User: What surface does this nanobody cover on its target, the Roadblock/LAMTOR2 domain-containing protein from unclassified Candidatus Bathyarchaeota?

Target: MEECGVVKAGELREVLNSIRDEVPGIRALAVISYDGFVIESFMPSSVDEDLMAAMGSSVLSIAERMGLDLRLGNFELGIVAGSDGYLLLTRAGREAILMVLVNKEVKLGVALYSVKRAAVKVAKALEGVSVEELIASRWAEMA

Starting nanobody: DVQLQASGGGSVQAGGSLRLSCVASQNISKFFLMGWYRQVPGSQRERVALISPRSSRAAGSVEGRFTISRDNAKNSIYLQMNNLKPEDSAVYYCRAIRGSVYWGQGTQVTVSS

Predicted starting complex, target first:
Amino acid sequence: MEECGVVKAGELREVLNSIRDEVPGIRALAVISYDGFVIESFMPSSVDEDLMAAMGSSVLSIAERMGLDLRLGNFELGIVAGSDGYLLLTRAGREAILMVLVNKEVKLGVALYSVKRAAVKVAKALEGVSVEELIASRWAEMA
Amino acid sequence: DVQLQASGGGSVQAGGSLRLSCVASQNISKFFLMGWYRQVPGSQRERVALISPRSSRAAGSVEGRFTISRDNAKNSIYLQMNNLKPEDSAVYYCRAIRGSVYWGQGTQVTVSS
């Protein structure tokens, strides 16, 4: 069980590495749970991963409520566009959100395509894996 | 603006217990994440325990010894610290996230052997 969880954690990390290499202009990426805990991330030390995960969870919560009220169906993708960059949030399977922060110069259509493909890879890596156990394992390894 | 006031620090012998409290000036049921961090001089703040509306986590170095909890009626979170060790000595800060990030002032914990 723990070895299976460690293999899946390593598989997810490898998937995130490949996504980081494939997404142009990437500044940070993370896979988070719906209640705002990091499952795995690649972020520069200047990025507060707990803040990013909490903010992503809150955006999802608001977007899902809006989707219900406006009859949009289930949340699939959100974009926060700023003057200096884009934050893309996409559902990755039933239990996770993939968050990707990219530079302003990235063409949005390219970023969207890349992130949607990435979300499929993340969802596949999480199949049959307890997100709660991954988070617990991550916290057990930290000081 | 949200103000956080941390308290409950002090000096204790190894093996002892302390309970930290963090009182918010506003309703904490609306925060997305709250938690405790600690810092020794010359180091970065390190994550100790976090709590969301659904669940909580504690760092492996304190797992089984520290428990984070929240009381929405008192606008407070707590850190129950048991079986304290000298390496737990640090300034402990509470943190809350509700759109913006808010930090409390810190409370000193000193554990002597």
């Amino acid at each position: 069980m723990e070895e299976c969880g460690v293999v899946k954690a390593g598989e997810l990390r490898e998937v995130l590495n490949s996504i980081r290499d494939e997404v142009p202009g990437i500044r940070a990426l993370a896979v988070i749970s719906y209640d705002g805990f990091v499952i795995e991330s690649f972020m520069p030390s200047s990025v507060d991963e707990d803040l990013m995960a909490a903010m992503g969870s809150s955006v999802l919560s608001i977007a899902e409520r809006m989707g219900l009220d406006l009859r949009l169906g289930n949340f699939e993708l959100g974009i926060v566009a700023g003057s200096d960059g884009y934050l893309l949030l996409t559902r990755a399977g039933r239990e996770a959100i993939l968050m990707v922060l990219v530079n302003k110069e990235v063409k949005l259509g390219v970023a969207l395509y890349s992130v949607k493909r990435a979300a499929v890879k993340v969802a596949k890596a999480l199949e049959g894996v307890s997100v709660e156990e991954l988070i617990a394992s991550r916290w057990a390894e930290m000081a | 603006d949200v103000q956080l006031q941390a308290s409950g620090g002090g000096s204790v012998q190894a093996g002892g217990s302390l309970r930290l409290s963090c009182v918010a000036s506003q309703n904490i049921s609306k925060f997305f994440l709250m938690g405790w961090y600690r810092q020794v001089p010359g180091s970065q703040r390190e994550r100790v325990a976090l709590i969301s509306p659904r669940s909580s986590r504690a760092a492996g170095s304190v797992e089984g010894r520290f428990t984070i909890s929240r009381d929405n009626a008192k606008n407070s979170i707590y850190l129950q610290m048991n079986n304290l060790k000298p390496e737990d000595s640090a300034v402990y800060y509470c943190r809350a996230i509700r759109g913006s990030v808010y930090w409390g002032q810190g409370t000193q914990v000193t554990v002597s052997s």

Expert: It covers a mostly helical face and its adjoining loops, where aromatic and aliphatic side chains lie among several acidic ones. All structures here are computed, and each outcome reflects a model's scoring of the interface rather than a measurement. Numbering runs sequentially along each chain, with no antibody scheme.

User: What does L50→Y do in the binder's CDR2?

Expert: The mutant is predicted to bind worse than its parent, the best design so far. L50 rests against target F37, D50 and W139, whereas tyrosine yields no reliable pose. Its ring may be too large for that space, but there are no dependable new contacts to confirm this.

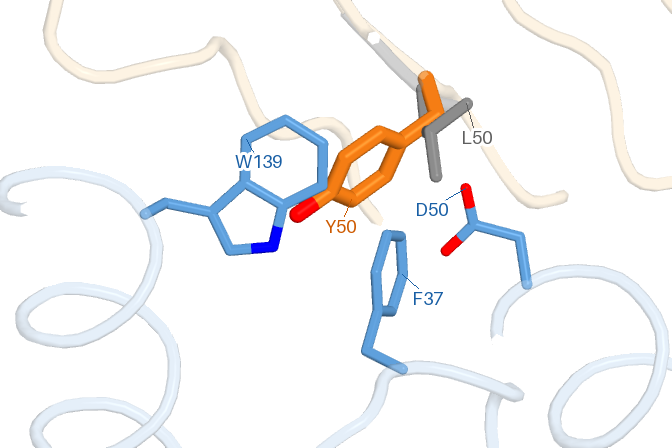
L50→Y laid onto the parent's pose, with the old side chain gray, the new one orange, and target F37, D50 and W139 blue. In every panel, a dashed line is a polar contact in that particular model; a bond that most other predictions lack is treated as absent in the text.

User: And G99→M in CDR3?

Expert: Predicted affinity is about the same. G99 only grazes target M55, and methionine finds no lasting partner despite its length. A hydrophobic side chain presumably offers little unless it has a surface to lie against, and the parent keeps glycine.

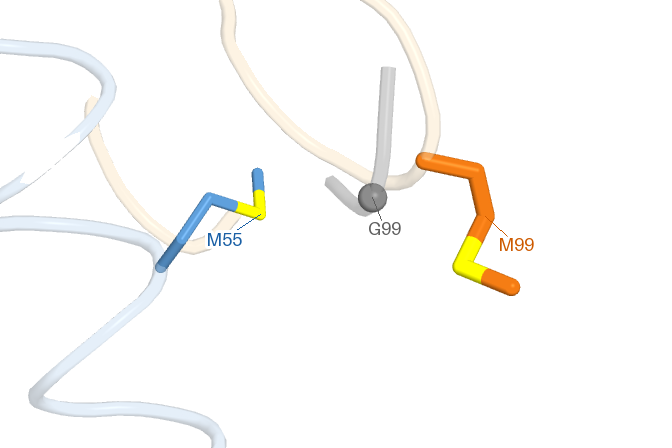
G99→M beside target M55.

User: How does L33→I in CDR1 fare?

Expert: It is roughly level with the parent by the score. Leucine and isoleucine both lie against target A54, suggesting that this small nonpolar patch accepts either branching pattern. L33 stays.

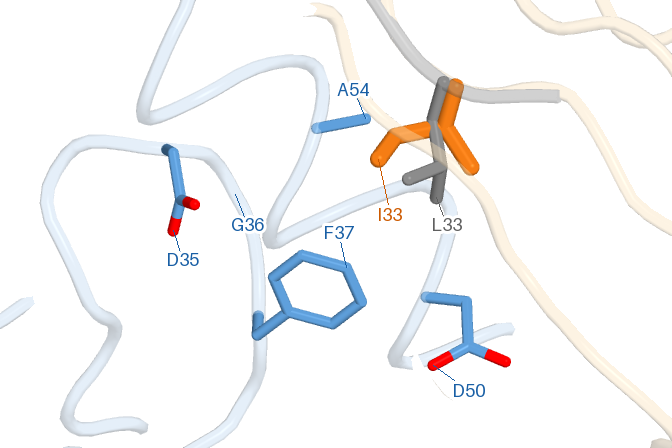
L33→I with target D35, G36, F37, D50 and A54.

User: What about L50→F?

Expert: Predicted affinity decreases. Where leucine fits against target F37, D50 and W139, phenylalanine leaves the binder's placement uncertain. Since both aromatic swaps fall behind, the bulk or shape of the ring is a likelier problem than tyrosine's hydroxyl.

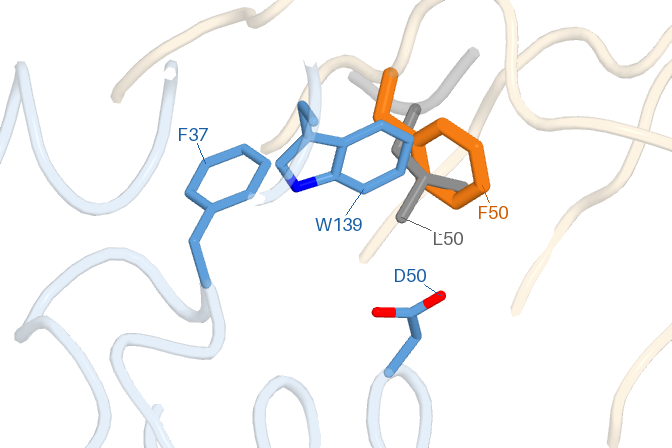
L50→F with target F37, D50 and W139.

User: What happens with R57→A in CDR2?

Expert: This mutant is predicted to bind about as well as the parent, which remains in place. R57 lies along target F37, I135 and W139 and forms a salt bridge with E132. Alanine retains only W139, while binder F32 picks up target S61. The contacts do not explain why losing so much costs so little.

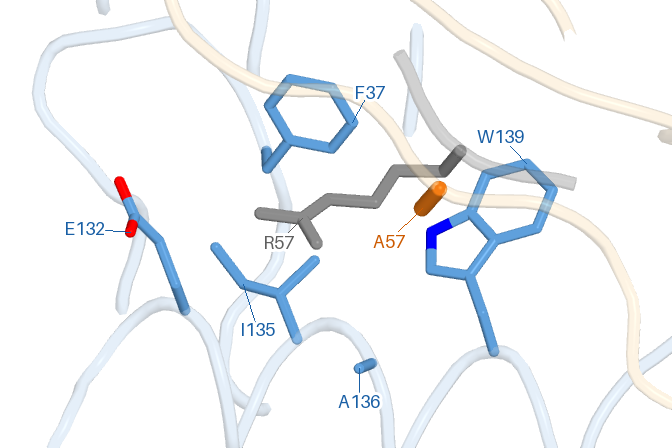
R57→A among target F37, E132, I135, A136 and W139.

User: And S55→M, in the same loop?

Expert: There is no real change in predicted affinity. Serine donates a hydrogen bond to target D35, while methionine instead leans on D35, F37 and I135. The added packing may just offset the lost bond, and S55 is retained.

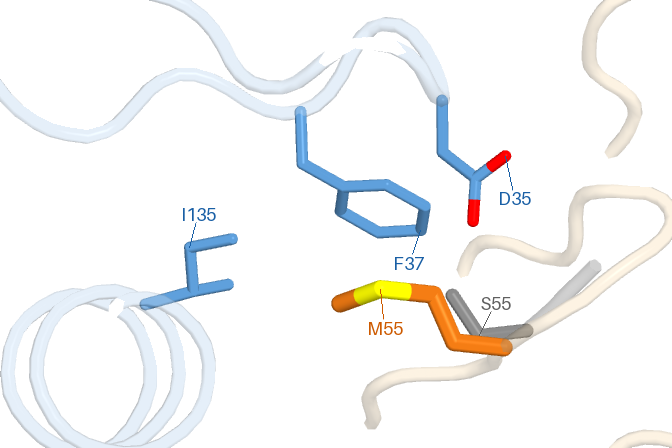
S55→M with target D35, F37 and I135.

User: What does A59→N do at the end of CDR2?

Expert: Predicted affinity increases greatly, and this mutant becomes the parent. Alanine only brushes target W139 and M142, but asparagine settles against W139. Elsewhere, binder R54 gains packing and a hydrogen bond to the backbone of target S57, and binder L33 moves from target A54 to L51. Target D50 loses a hydrogen bond from binder Y37 and packing from binder R47. The benefit may come from fuller contact with the tryptophan, from these wider adjustments, or both.

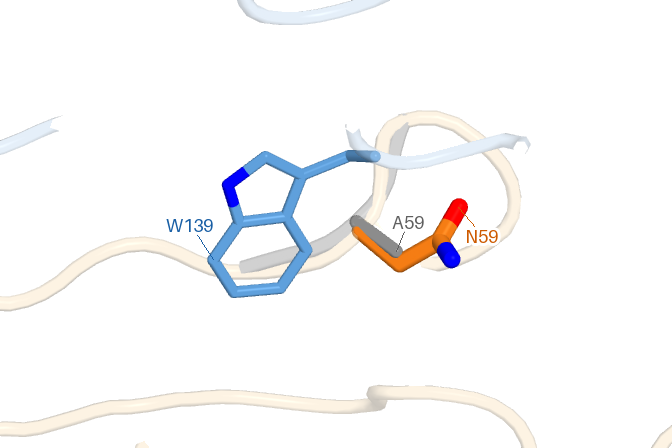
A59→N beside target W139, with the old binder laid onto the new pose.

User: With N59 in place, how does S52→N in CDR2 compare?

Expert: It is superior by the score, so the parent now carries both N52 and N59. Serine scarcely reaches target A54. Asparagine rests against it and hydrogen bonds to the backbone of target D35, so its longer polar side chain plausibly ties the binder to both helix and loop. Binder L33 also regains target A54. Binder R54 gives up some contacts with target S57 and S61, but gains packing against D35 and a salt bridge with E64.

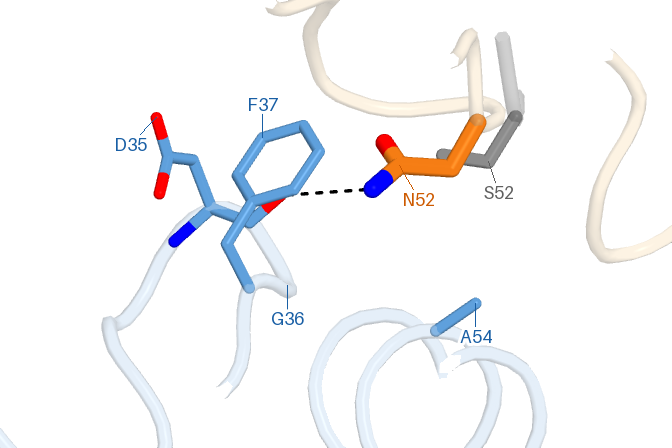
S52→N with target D35, G36, F37 and A54.

User: What does S55→G do to this parent?

Expert: It is predicted to bind worse. S55 both touches and hydrogen bonds to target D35, whereas glycine makes only glancing contact with D35 and F37. New contacts elsewhere, including a salt bridge from binder R57 to target D35, apparently do not compensate. The missing side chain or a more flexible loop could account for the loss.

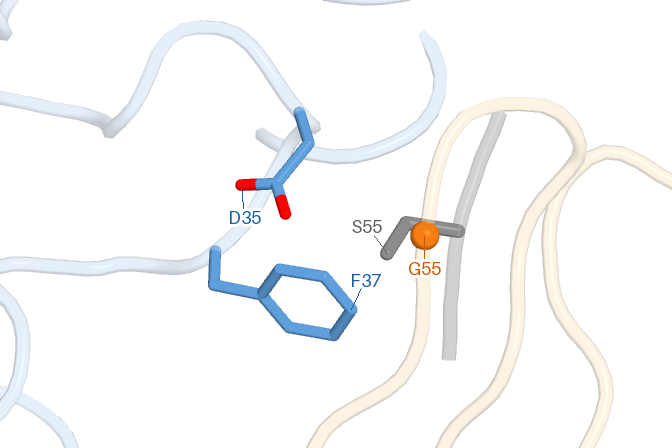
S55→G near target D35 and F37.

User: And S55→R?

Expert: That swap is inferior by the score. Arginine replaces serine's hydrogen bond with salt bridges to target D35 and E132, and lies against D35 and F37. These contacts look favorable and do not explain the result. Immobilizing a long charged side chain and stripping away its water may cost more than the bridges return.

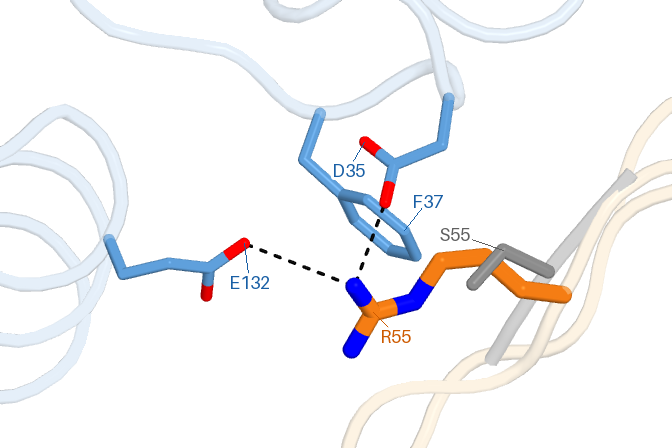
S55→R with target D35, F37 and E132.

User: How about F32→D in CDR1?

Expert: The predicted affinity decreases. F32 covers target M55 and S58 on a helix. Aspartate hydrogen bonds to S58 and touches A54, but leaves M55. A small charged group is probably a poor substitute for a broad nonpolar ring beside methionine.

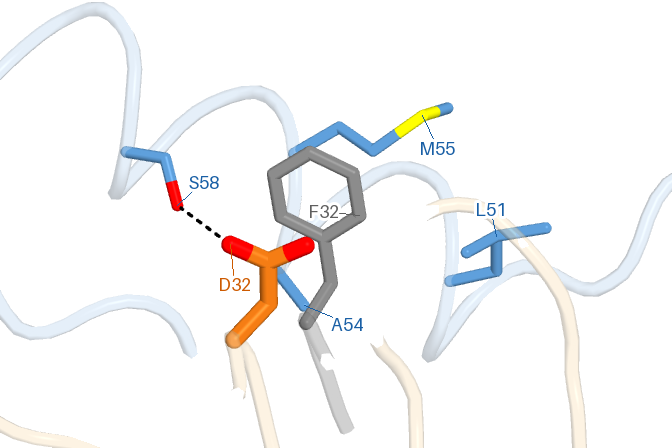
F32→D with target L51, A54, M55 and S58.

User: What comes of L50→E?

Expert: The mutant is predicted to bind far worse. In this parent, L50 sits against target D50 and W139. Glutamate still reaches W139 but puts a negative charge next to target D50, which likely repels it. Salt bridges also disappear between binder R47 and target E49, and between binder R95 and target D48, so the disturbance extends along the acidic stretch.

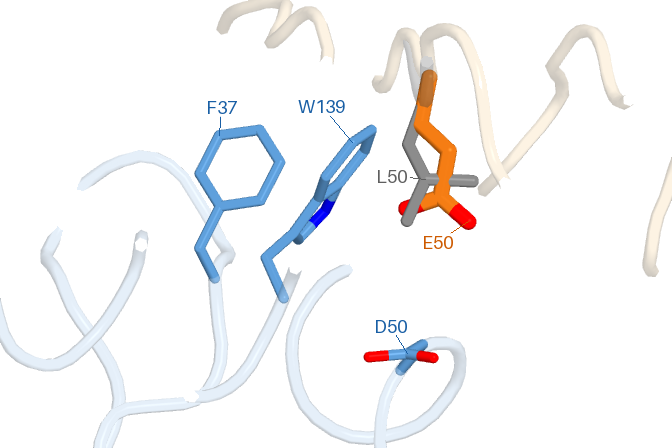
L50→E with target F37, D50 and W139.

User: What about R57→I?

Expert: Predicted affinity decreases sharply. Isoleucine contacts target D35 and F37, losing arginine's reach to I135 and W139 and its salt bridge with E132. The pose shifts, and binder R54 loses its hold on target S57 and S61. Alanine is tolerated here in the starting design, so the lost bridge alone is a doubtful explanation. Isoleucine's branched shape may displace the loop, or this parent may depend more on arginine.

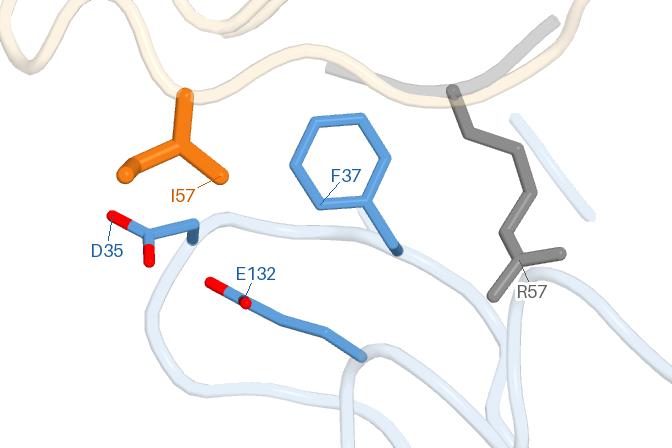
R57→I with target D35, F37 and E132, the old binder laid onto the new pose.

User: How does F32→R compare?

Expert: By the score, it is inferior to the parent. Arginine keeps phenylalanine's contact with target M55 but exchanges S58 for L51, while binder R54 shifts its packing from target D35 to S57. Taken with the aspartate mutant, this suggests that the patch suits an uncharged ring better than either charge.

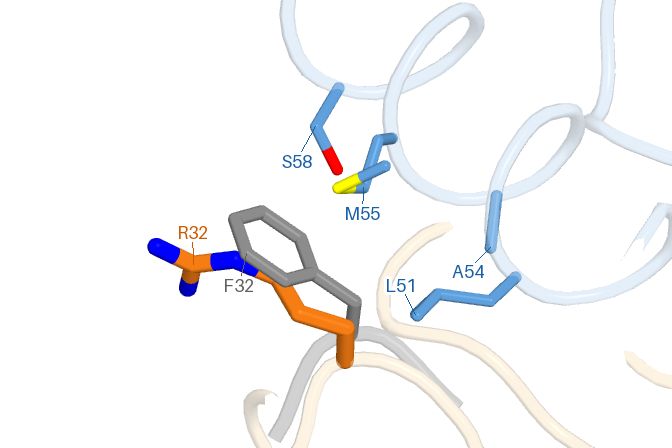
F32→R with target L51, A54, M55 and S58.

User: And S56→G in CDR2?

Expert: This one is predicted to bind worse. Serine only skims target F37, and glycine has no stable target contact. Yet the binder moves: its R54 loses target D35 and the bond to the S57 backbone, and its R47 approaches the like charge of target R138. Serine may help hold the loop's shape, which glycine's freer backbone would loosen.

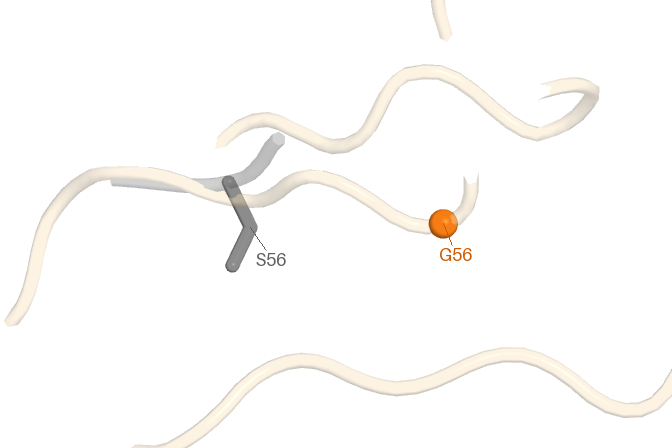
S56→G, with the old binder laid onto the new pose and no target residue near enough to draw.

User: What does L33→R do?

Expert: It is far inferior by the score. Leucine nestles against target D50, L51 and A54. Arginine keeps A54, reaches F37, hydrogen bonds to the G36 backbone and forms a salt bridge with D50, but leaves L51. Meanwhile binder L50 loses target D50, and binder R54 loses target D35 and its bond to the S57 backbone. Accommodating a long charged residue here seems to disrupt its neighbors more than its own bonds can repay.

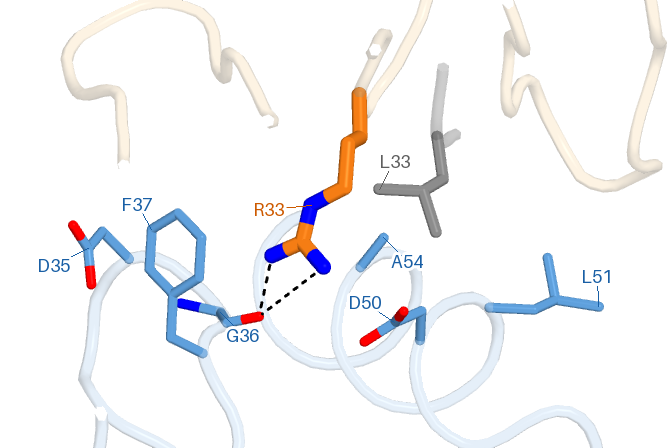
L33→R among target D35, G36, F37, D50, L51 and A54.

User: Which design is best overall?

Expert: The one carrying A59→N and S52→N. It is predicted to bind far better than the starting nanobody, and its interface is modelled with confidence.

Final nanobody: DVQLQASGGGSVQAGGSLRLSCVASQNISKFFLMGWYRQVPGSQRERVALINPRSSRANGSVEGRFTISRDNAKNSIYLQMNNLKPEDSAVYYCRAIRGSVYWGQGTQVTVSS

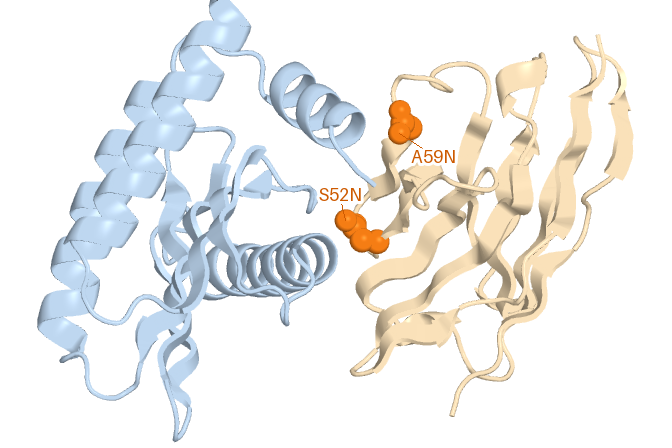
The final complex, with the target pale blue, the binder pale orange, and the changed side chains N52 and N59 as orange spheres.

User: So what does this target want from a binder?

Expert: The predictions favor nonpolar packing flanked by polar contacts. That means an aromatic ring at binder 32 for target M55 and S58, an aliphatic side chain at binder 33 near target L51 and A54, and leucine at binder 50 against target D50 and W139. Binder I97 adds contact with target D48 and L51.

In CDR2, they favor modest, neutral polar side chains: N52 for the backbone of target D35, S55 for a further hydrogen bond to D35, and N59 against target W139. Binder arginines meet the target's acids, R47 with E49 and D50, R54 with E64, R57 with E132, and R95 with D48, although only R57 is probed by swaps, with mixed results.

The predictions argue against rings or negative charge at binder 50, either charge at 32, arginine at 33 or 55, isoleucine at 57, and glycine at 55 or 56. Even on this acidic surface, an extra salt bridge does not guarantee higher predicted affinity, and the gains come from small extensions at positions that already just reach the target.